User: The target is the mouse UPF0728 protein C10orf53 homolog: MPAQAVVTLRYGPYSAVGLSVEHRTYRLQGLQAVLAKDGHQIILEQIEDWNLVELVVNEETVFQCDIQELEFGGDGKLDPLCEEARIAVLNAF

The starting antibody Fv is: VH: QVQLVQSGAEVKKPGASVKVSCKASGYTFTDDLMHWVRQAPGQGLEWMGYISPRLGRAKYNEKFKGKATMTSDTSASTAYMELSSLRSDDTAVYYCARGIEDEDRIIFYWGQGTTVTVSS VL: DIVMTQSPSTLSASVGDRVTITCKASQSIGSYLAWYQQKPGKAPKLLISDASSLQSGVPSRFSGSGSGTEFTLTISSLQPDDFATYFCQQFNSSRRTFGQGTKLEIK

Predicted complex (target, then binder):
Amino acid sequence: MPAQAVVTLRYGPYSAVGLSVEHRTYRLQGLQAVLAKDGHQIILEQIEDWNLVELVVNEETVFQCDIQELEFGGDGKLDPLCEEARIAVLNAF
Amino acid sequence: QVQLVQSGAEVKKPGASVKVSCKASGYTFTDDLMHWVRQAPGQGLEWMGYISPRLGRAKYNEKFKGKATMTSDTSASTAYMELSSLRSDDTAVYYCARGIEDEDRIIFYWGQGTTVTVSS
Amino acid sequence: DIVMTQSPSTLSASVGDRVTITCKASQSIGSYLAWYQQKPGKAPKLLISDASSLQSGVPSRFSGSGSGTEFTLTISSLQPDDFATYFCQQFNSSRRTFGQGTKLEIK
């Protein structure tokens, strides 16, 4: 039975050089790609907690990381953290 | 301006433990991952792992799981690495390194290194 | 983890020589590669970021090239100060792995 969820991806700002605050999404590309490949609907939500990335399924947080842990860009296939996140969403049903 | 100051050299006997500190200044400590890198005498650099000071979240190179424990104290802007059950082949220089992201560059800013010597 | 393989492990050369060090990644890392120089008793010094971007204060005889899985560091005319050990490092992943190093020795 295919498991497809609505996944809210909450992400905070982070500083690239310690001087500016921005809600940058480039580091989220791989994470979004692996979730989309599993057929999930992804909703992006900006939050104010610095560096924080959360995946929320059915109003429960199922995965957290620091955005700086994620690989730049790409499809996330070989990022172990993206695989960890993918599995966390699947286990949430 | 940015400084990573590590604790001093340590001489330990096999079976002991050691805790190396890395005090950060000149930037917001919780903004960046803090990495640890080992260099045994005459050998290359080995990435050991990192801690996210903001989340208290650490990840390790598989080689060092169970050997190293990485923590931080945000109120002191200090990262720590503890090595347990020391053996002679744990003799090395241990560096902390701040991972810095810049629009065109992603670099390490290195501490001065801490020499740990394990001898009987 | 992404395995970085450098060659050669040791390189003997004379002042004035052109030298090339190569680094191969076990998977594509785009251009997310750095080159470091290390002298005995010192922390590594960043020479090149993003495969080819020369750091401020690094002599122009140093250059880097490559993308994907194969990268090179070139010193166009070797100087006495250049005898050191050189490392590549990938930063495509937060698990920032290094090549094993290339020791550049005076011939």

What is the site like?

Advisor: It combines acidic residues (Asp49, Asp66, Glu69, Glu84), basic Arg24 and Arg27, and hydrophobic Val17, Trp50 and Phe72. Target residues go unprefixed, while H: and L: mark the antibody's heavy and light chains, each numbered sequentially. All structures and outcomes here are computed, and none is experimentally tested.

User: Round 1 makes H:R57T and L:F91Y. In CDR-H2, H:Arg57 contacts Cys65, Glu69 and the Gln64 backbone; in CDR-L3, L:Phe91 grazes Phe72. What happens?

Advisor: The pair is predicted to be neutral and is not kept. Threonine hardly reaches Glu69, but H:Lys59 switches its salt bridge from Glu84 to Glu69, perhaps compensating.

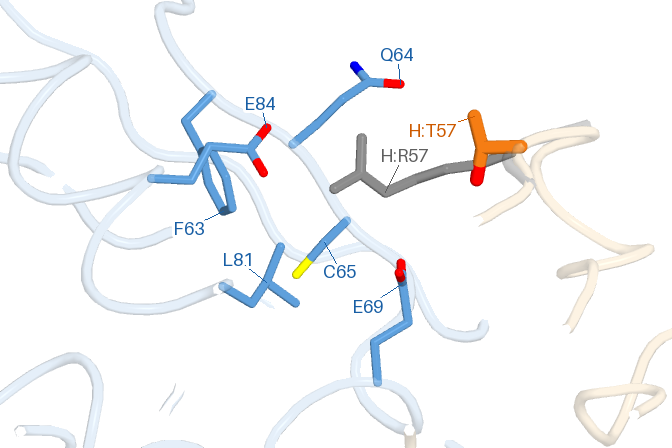
H:R57T near Gln64 and Glu69, with the old side chain gray, the new orange and target residues blue. Dashes in these pictures mark polar contacts in a single prediction; some don't hold up in repeat predictions, and the text doesn't count them.

User: What about H:R54K with H:I106A? H:Arg54 in CDR-H2 lies against Trp50 and Asn51, hydrogen-bonding to the Trp50 backbone; H:Ile106 in CDR-H3 touches Phe72.

Advisor: This scores slightly above the start and becomes the running best. Lysine keeps the hydrogen bond and adds a salt bridge to Asp49, which may outweigh alanine's loss of Phe72.

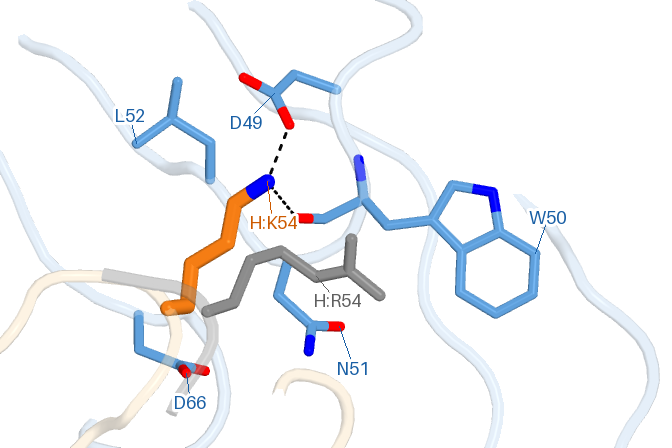
H:R54K beside Asp49 and Trp50.

User: Round 3 combines H:R57T, H:A58T and L:Y32E. H:Arg57 now pairs with Glu69 and Glu84, H:Ala58 has no stable contact, and L:Tyr32 in CDR-L1 rests on Phe72.

Advisor: The modelled interface deteriorates sharply, leaving no reliable pose. Removing a positive charge and adding a negative one plausibly suits this largely acidic site poorly.

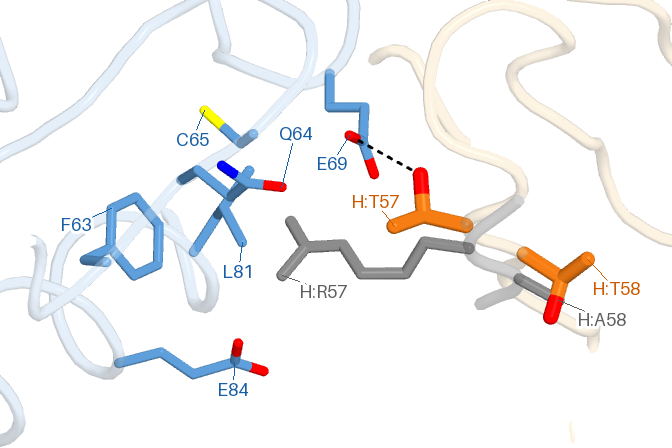
H:R57T and H:A58T near Glu69 and Glu84.

User: And H:L33N with H:D102F? H:Leu33 in CDR-H1 nestles against Asp66, Gln68 and Glu69; H:Asp102 in CDR-H3 skims Ala16 and Val17.

Advisor: They are predicted to diminish binding greatly, and the antibody's placement becomes uncertain. Losing leucine's central packing could be responsible, as could the bulky phenylalanine.

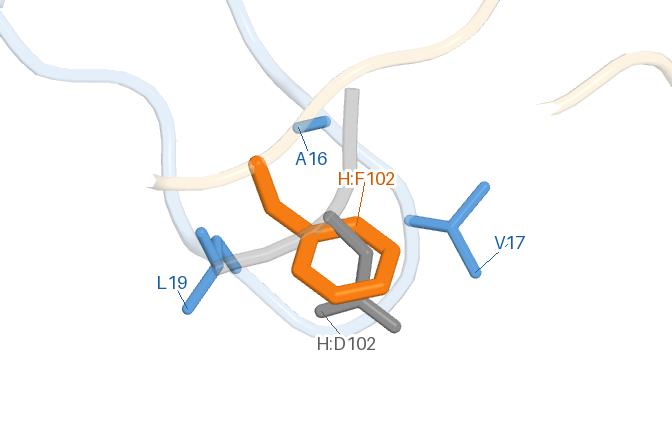
H:D102F near Ala16 and Val17, with the old binder overlaid on the new pose.

User: Round 5 joins H:R57T, L:Y32E and L:F91Y, replacing the arginine at Glu69 and Glu84 and two rings beside Phe72.

Advisor: It scores below the running best. Both new light-chain residues lie against Phe72, but threonine makes no lasting contact. The lost salt bridges and added negative charge probably contribute.

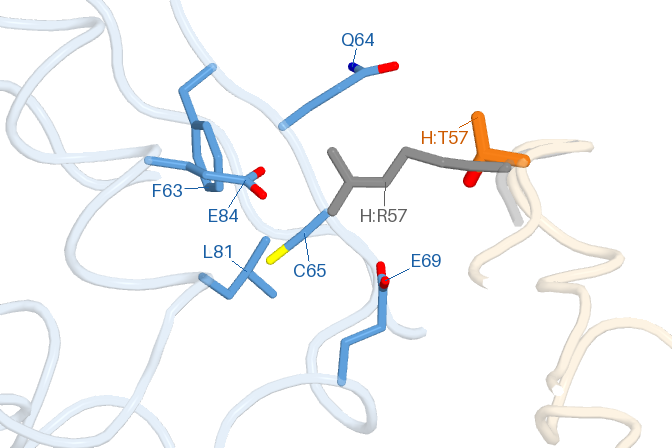
H:R57T near Gln64, Glu69 and Glu84.

User: How do H:K54Y and L:Y32R fare? H:Lys54 engages Asp49 and the Trp50 backbone, and L:Tyr32 touches Phe72.

Advisor: They are expected to hurt. H:Tyr54 keeps the backbone bond and meets Asn51 and Leu52, while L:Arg32 retains Phe72 and hydrogen-bonds to Tyr26. These gains may not repay the lost Asp49 salt bridge.

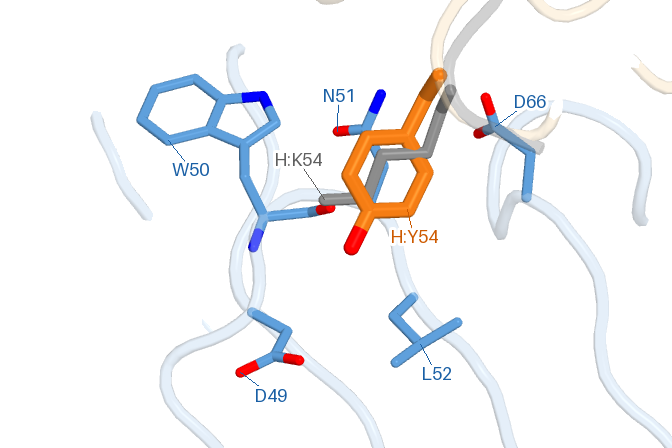
H:K54Y among Asp49, Trp50, Asn51 and Leu52.

User: Round 7 makes H:I100S and H:E101Y in CDR-H3. H:Ile100 has no consistent partner; H:Glu101 pairs with Arg27 and touches Phe72.

Advisor: The result scores about level with the running best, which stays. Serine brushes Gln68, and tyrosine hydrogen-bonds to the Tyr14 and Ser15 backbones, possibly offsetting the lost salt bridge.

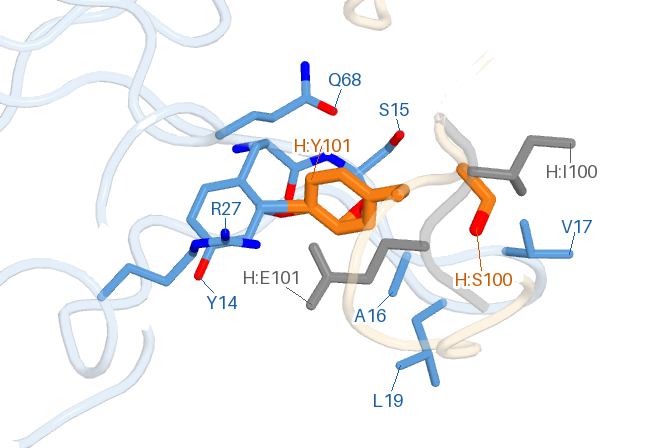
H:I100S and H:E101Y near Tyr14, Ser15 and Arg27.

User: What of H:K54W with H:R57K, at the residues that pair with Asp49, Glu69 and Glu84?

Advisor: These are predicted to be strongly deleterious, with no dependable pose. Tryptophan cannot form a salt bridge, and lysine may not reproduce arginine's reach and hydrogen bonding.

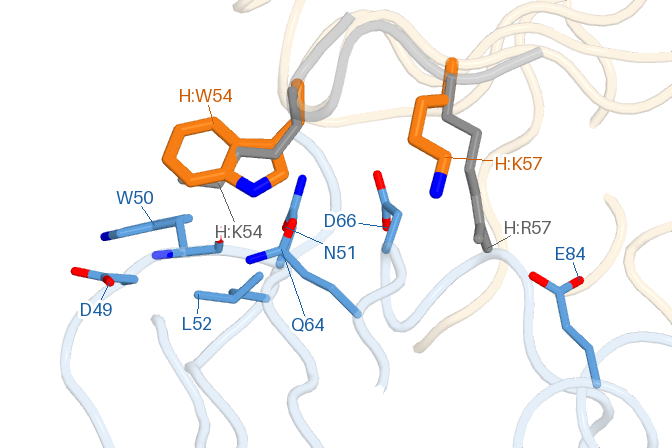
H:K54W and H:R57K near Asp49, Trp50 and Glu84.

User: Round 9 tries H:S52R and H:E103V. H:Ser52 in CDR-H2 hydrogen-bonds to Asp66; H:Glu103 in CDR-H3 grazes Val17, Gly18 and Leu19.

Advisor: This scores far below the running best, and its contacts cannot be trusted. Although arginine complements Asp66 in charge, it may be too large for serine's place.

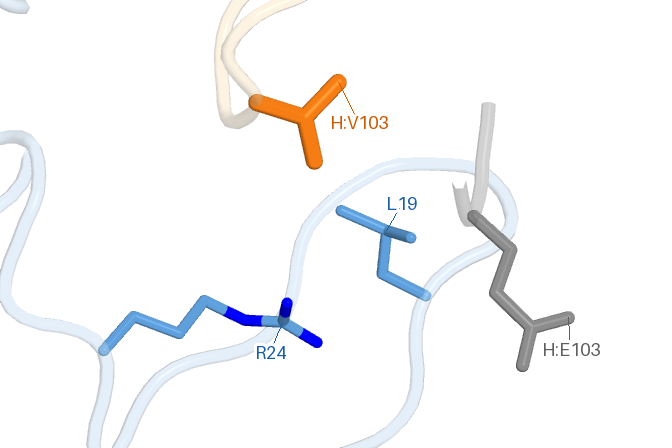
H:E103V near Leu19 and Arg24, with the old binder overlaid on the new pose.

User: Suppose that lightly engaged glutamate takes H:E103W, alongside L:S94H. L:Ser94 in CDR-L3 touches Glu69 and hydrogen-bonds to its backbone.

Advisor: The modelled interface deteriorates. Histidine preserves serine's contacts and tryptophan meets Tyr26, but H:Lys54 and H:Arg57 lose their bonds to the target backbone, suggesting an unfavorable shift at CDR-H2.

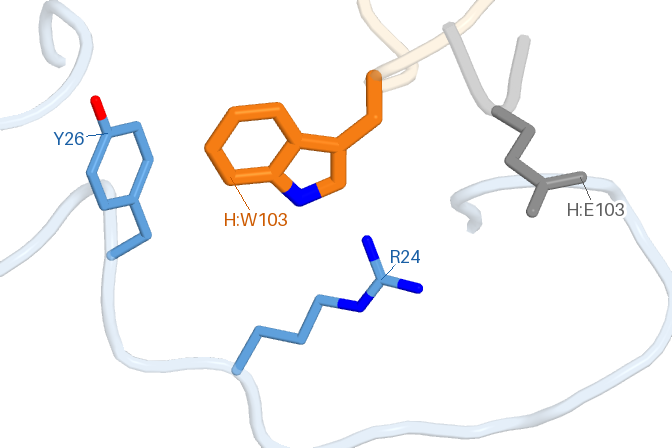
H:E103W near Arg24 and Tyr26, with the old binder overlaid on the new pose.

User: Round 11 brings H:A58T, H:R105P in CDR-H3, and L:Y32R. Of the old residues, only L:Tyr32 has a regular partner, Phe72.

Advisor: The trio is predicted to diminish binding. Proline and the new arginine both reach Phe72, while threonine stays unengaged. H:Lys54 loses its Trp50 bond, but that also happens in neutral round 7, so the contacts offer no clear explanation.

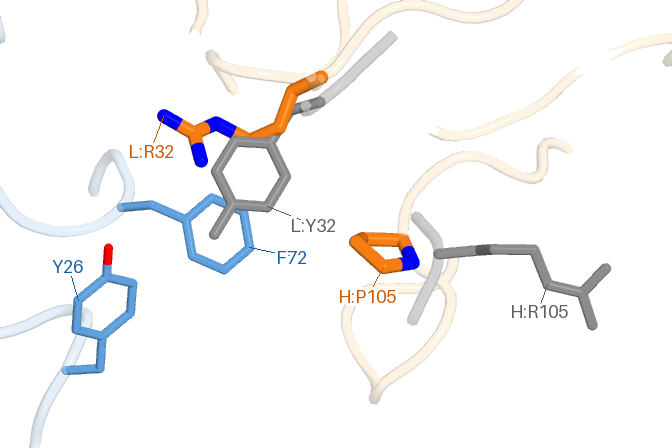
L:Y32R and H:R105P beside Tyr26 and Phe72.

User: And H:D32S with L:F91Y? H:Asp32 in CDR-H1 only brushes Gln68, as L:Phe91 does Phe72.

Advisor: Together they are predicted to boost binding, giving a new running best. Both new side chains remain marginal, while H:Ser52 settles against Asp66 and H:Arg105 against Val17. Shedding a negative charge near an acidic surface may help, though neither edit is tested alone.

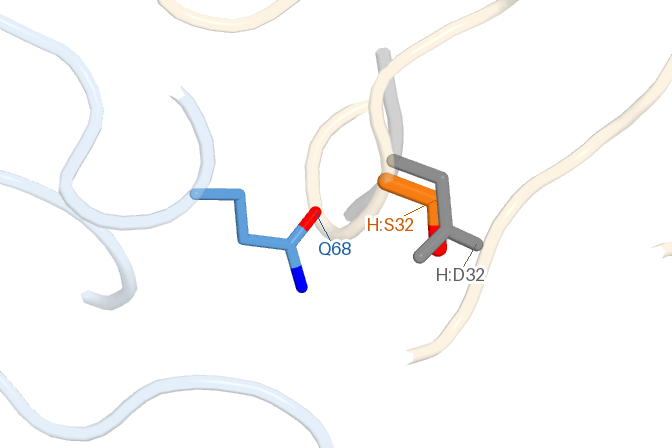
H:D32S beside Gln68.

User: Round 13 makes H:G99P, L:S94A and L:R96W in the CDR3 loops. H:Gly99 skims Gln68, L:Ser94 bonds to the Glu69 backbone, and L:Arg96 has no persistent contact.

Advisor: The modelled interface improves, and all three carry forward. Alanine still touches Glu69, without the hydrogen bond; proline and tryptophan make no stable contact. Contacts do not explain the gain. Proline might stiffen its loop, and removing L:Arg96, near Arg27 in the starting model, might ease repulsion.

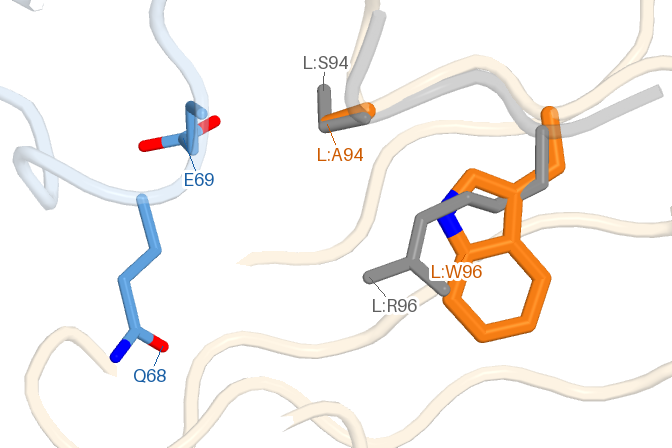
L:S94A and L:R96W near Gln68 and Glu69.

User: What about H:S52Y, H:R57K and H:K59A? H:Ser52 bonds to Asp66, H:Arg57 to Gln64 and Glu69, and H:Lys59 to Glu84.

Advisor: They are expected to hurt badly, and no convincing pose emerges. Crowding at Asp66 and removing the Glu84 salt bridge could both undermine CDR-H2.

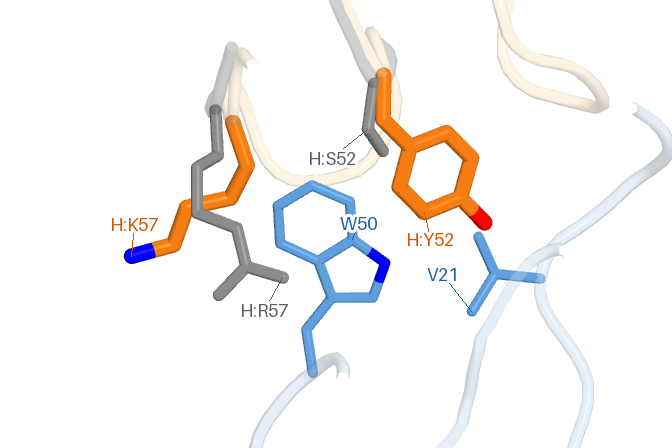
H:R57K and H:S52Y with Val21 and Trp50, the old binder overlaid on the new pose.

User: Round 15 tries H:R57Y, H:A106I and L:Y32R. H:Arg57 holds Gln64 and Glu69, H:Ala106 grazes Val17, and L:Tyr32 touches Phe72.

Advisor: This set is predicted to be deleterious. H:Tyr57 hydrogen-bonds to Glu69, H:Ile106 brushes Arg27, and L:Arg32 adds Tyr26. H:Lys59 leaves Glu84 for Glu69, as in neutral round 1, so losing H:Arg57 may not be the whole cause.

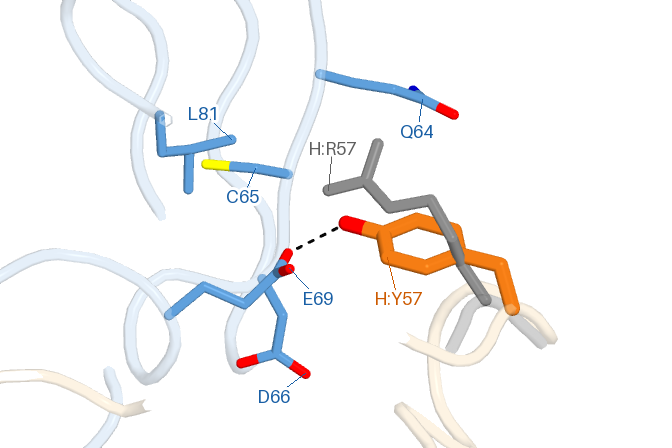
H:R57Y near Gln64 and Glu69.

User: And H:E101K with L:Q27W? H:Glu101 contacts Arg27 and Phe72; L:Gln27 in CDR-L1 just reaches Leu78.

Advisor: The pair scores below the running best. Tryptophan rests on Leu78, while lysine turns toward Tyr14, Trp50 and Asn51, and H:Leu33 loses its backbone bond to Gln68. Since tyrosine seems tolerated at H:101, positive charge near Arg27 may be the problem.

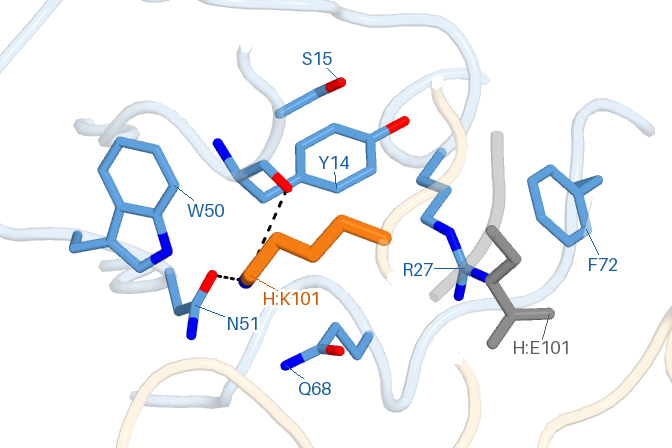
H:E101K among Tyr14, Arg27, Trp50 and Asn51.

User: Which design is best overall?

Advisor: The round 13 design scores far above the start, carrying H:D32S, H:R54K, H:G99P, H:I106A, L:F91Y, L:S94A and L:R96W: VH: QVQLVQSGAEVKKPGASVKVSCKASGYTFTDSLMHWVRQAPGQGLEWMGYISPKLGRAKYNEKFKGKATMTSDTSASTAYMELSSLRSDDTAVYYCARPIEDEDRAIFYWGQGTTVTVSS VL: DIVMTQSPSTLSASVGDRVTITCKASQSIGSYLAWYQQKPGKAPKLLISDASSLQSGVPSRFSGSGSGTEFTLTISSLQPDDFATYFCQQYNSARWTFGQGTKLEIK

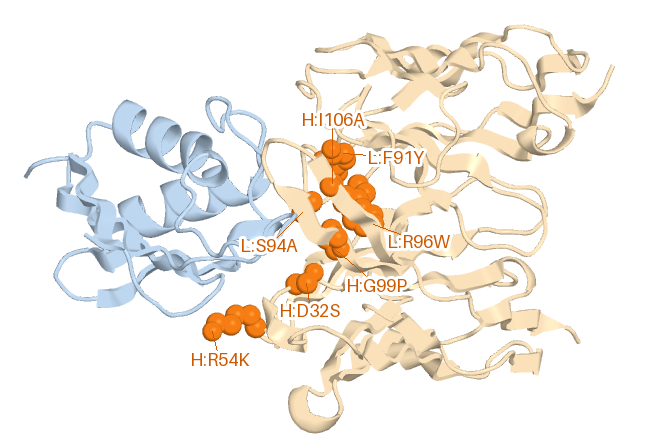
The final complex, with the target pale blue, the binder pale orange and changed side chains as orange spheres.

User: What does this target want from a binder?

Advisor: The predictions favor a basic CDR-H2, with H:Lys54, H:Arg57 and H:Lys59 facing Asp49, Glu69 and Glu84, plus small, polar H:Ser52 at Asp66 and H:Tyr50 at Glu69. H:Asp31 and hydrophobic H:Leu33 supply packing and backbone bonds around Gln68. CDR-H3 offers acids, H:Glu101 to Arg27 and H:Asp102 and H:Glu103 to Arg24, while H:Ile100 covers Ala16 and Val17 and aromatic L:Tyr32 meets Phe72.

They disfavor bulk at H:52, aromatics at H:54, lysine at H:57 or H:101, and either charge at L:32, although every such edit comes bundled with others. Overall, they favor preserving matched charges and backbone bonds over adding larger side chains for extra contact.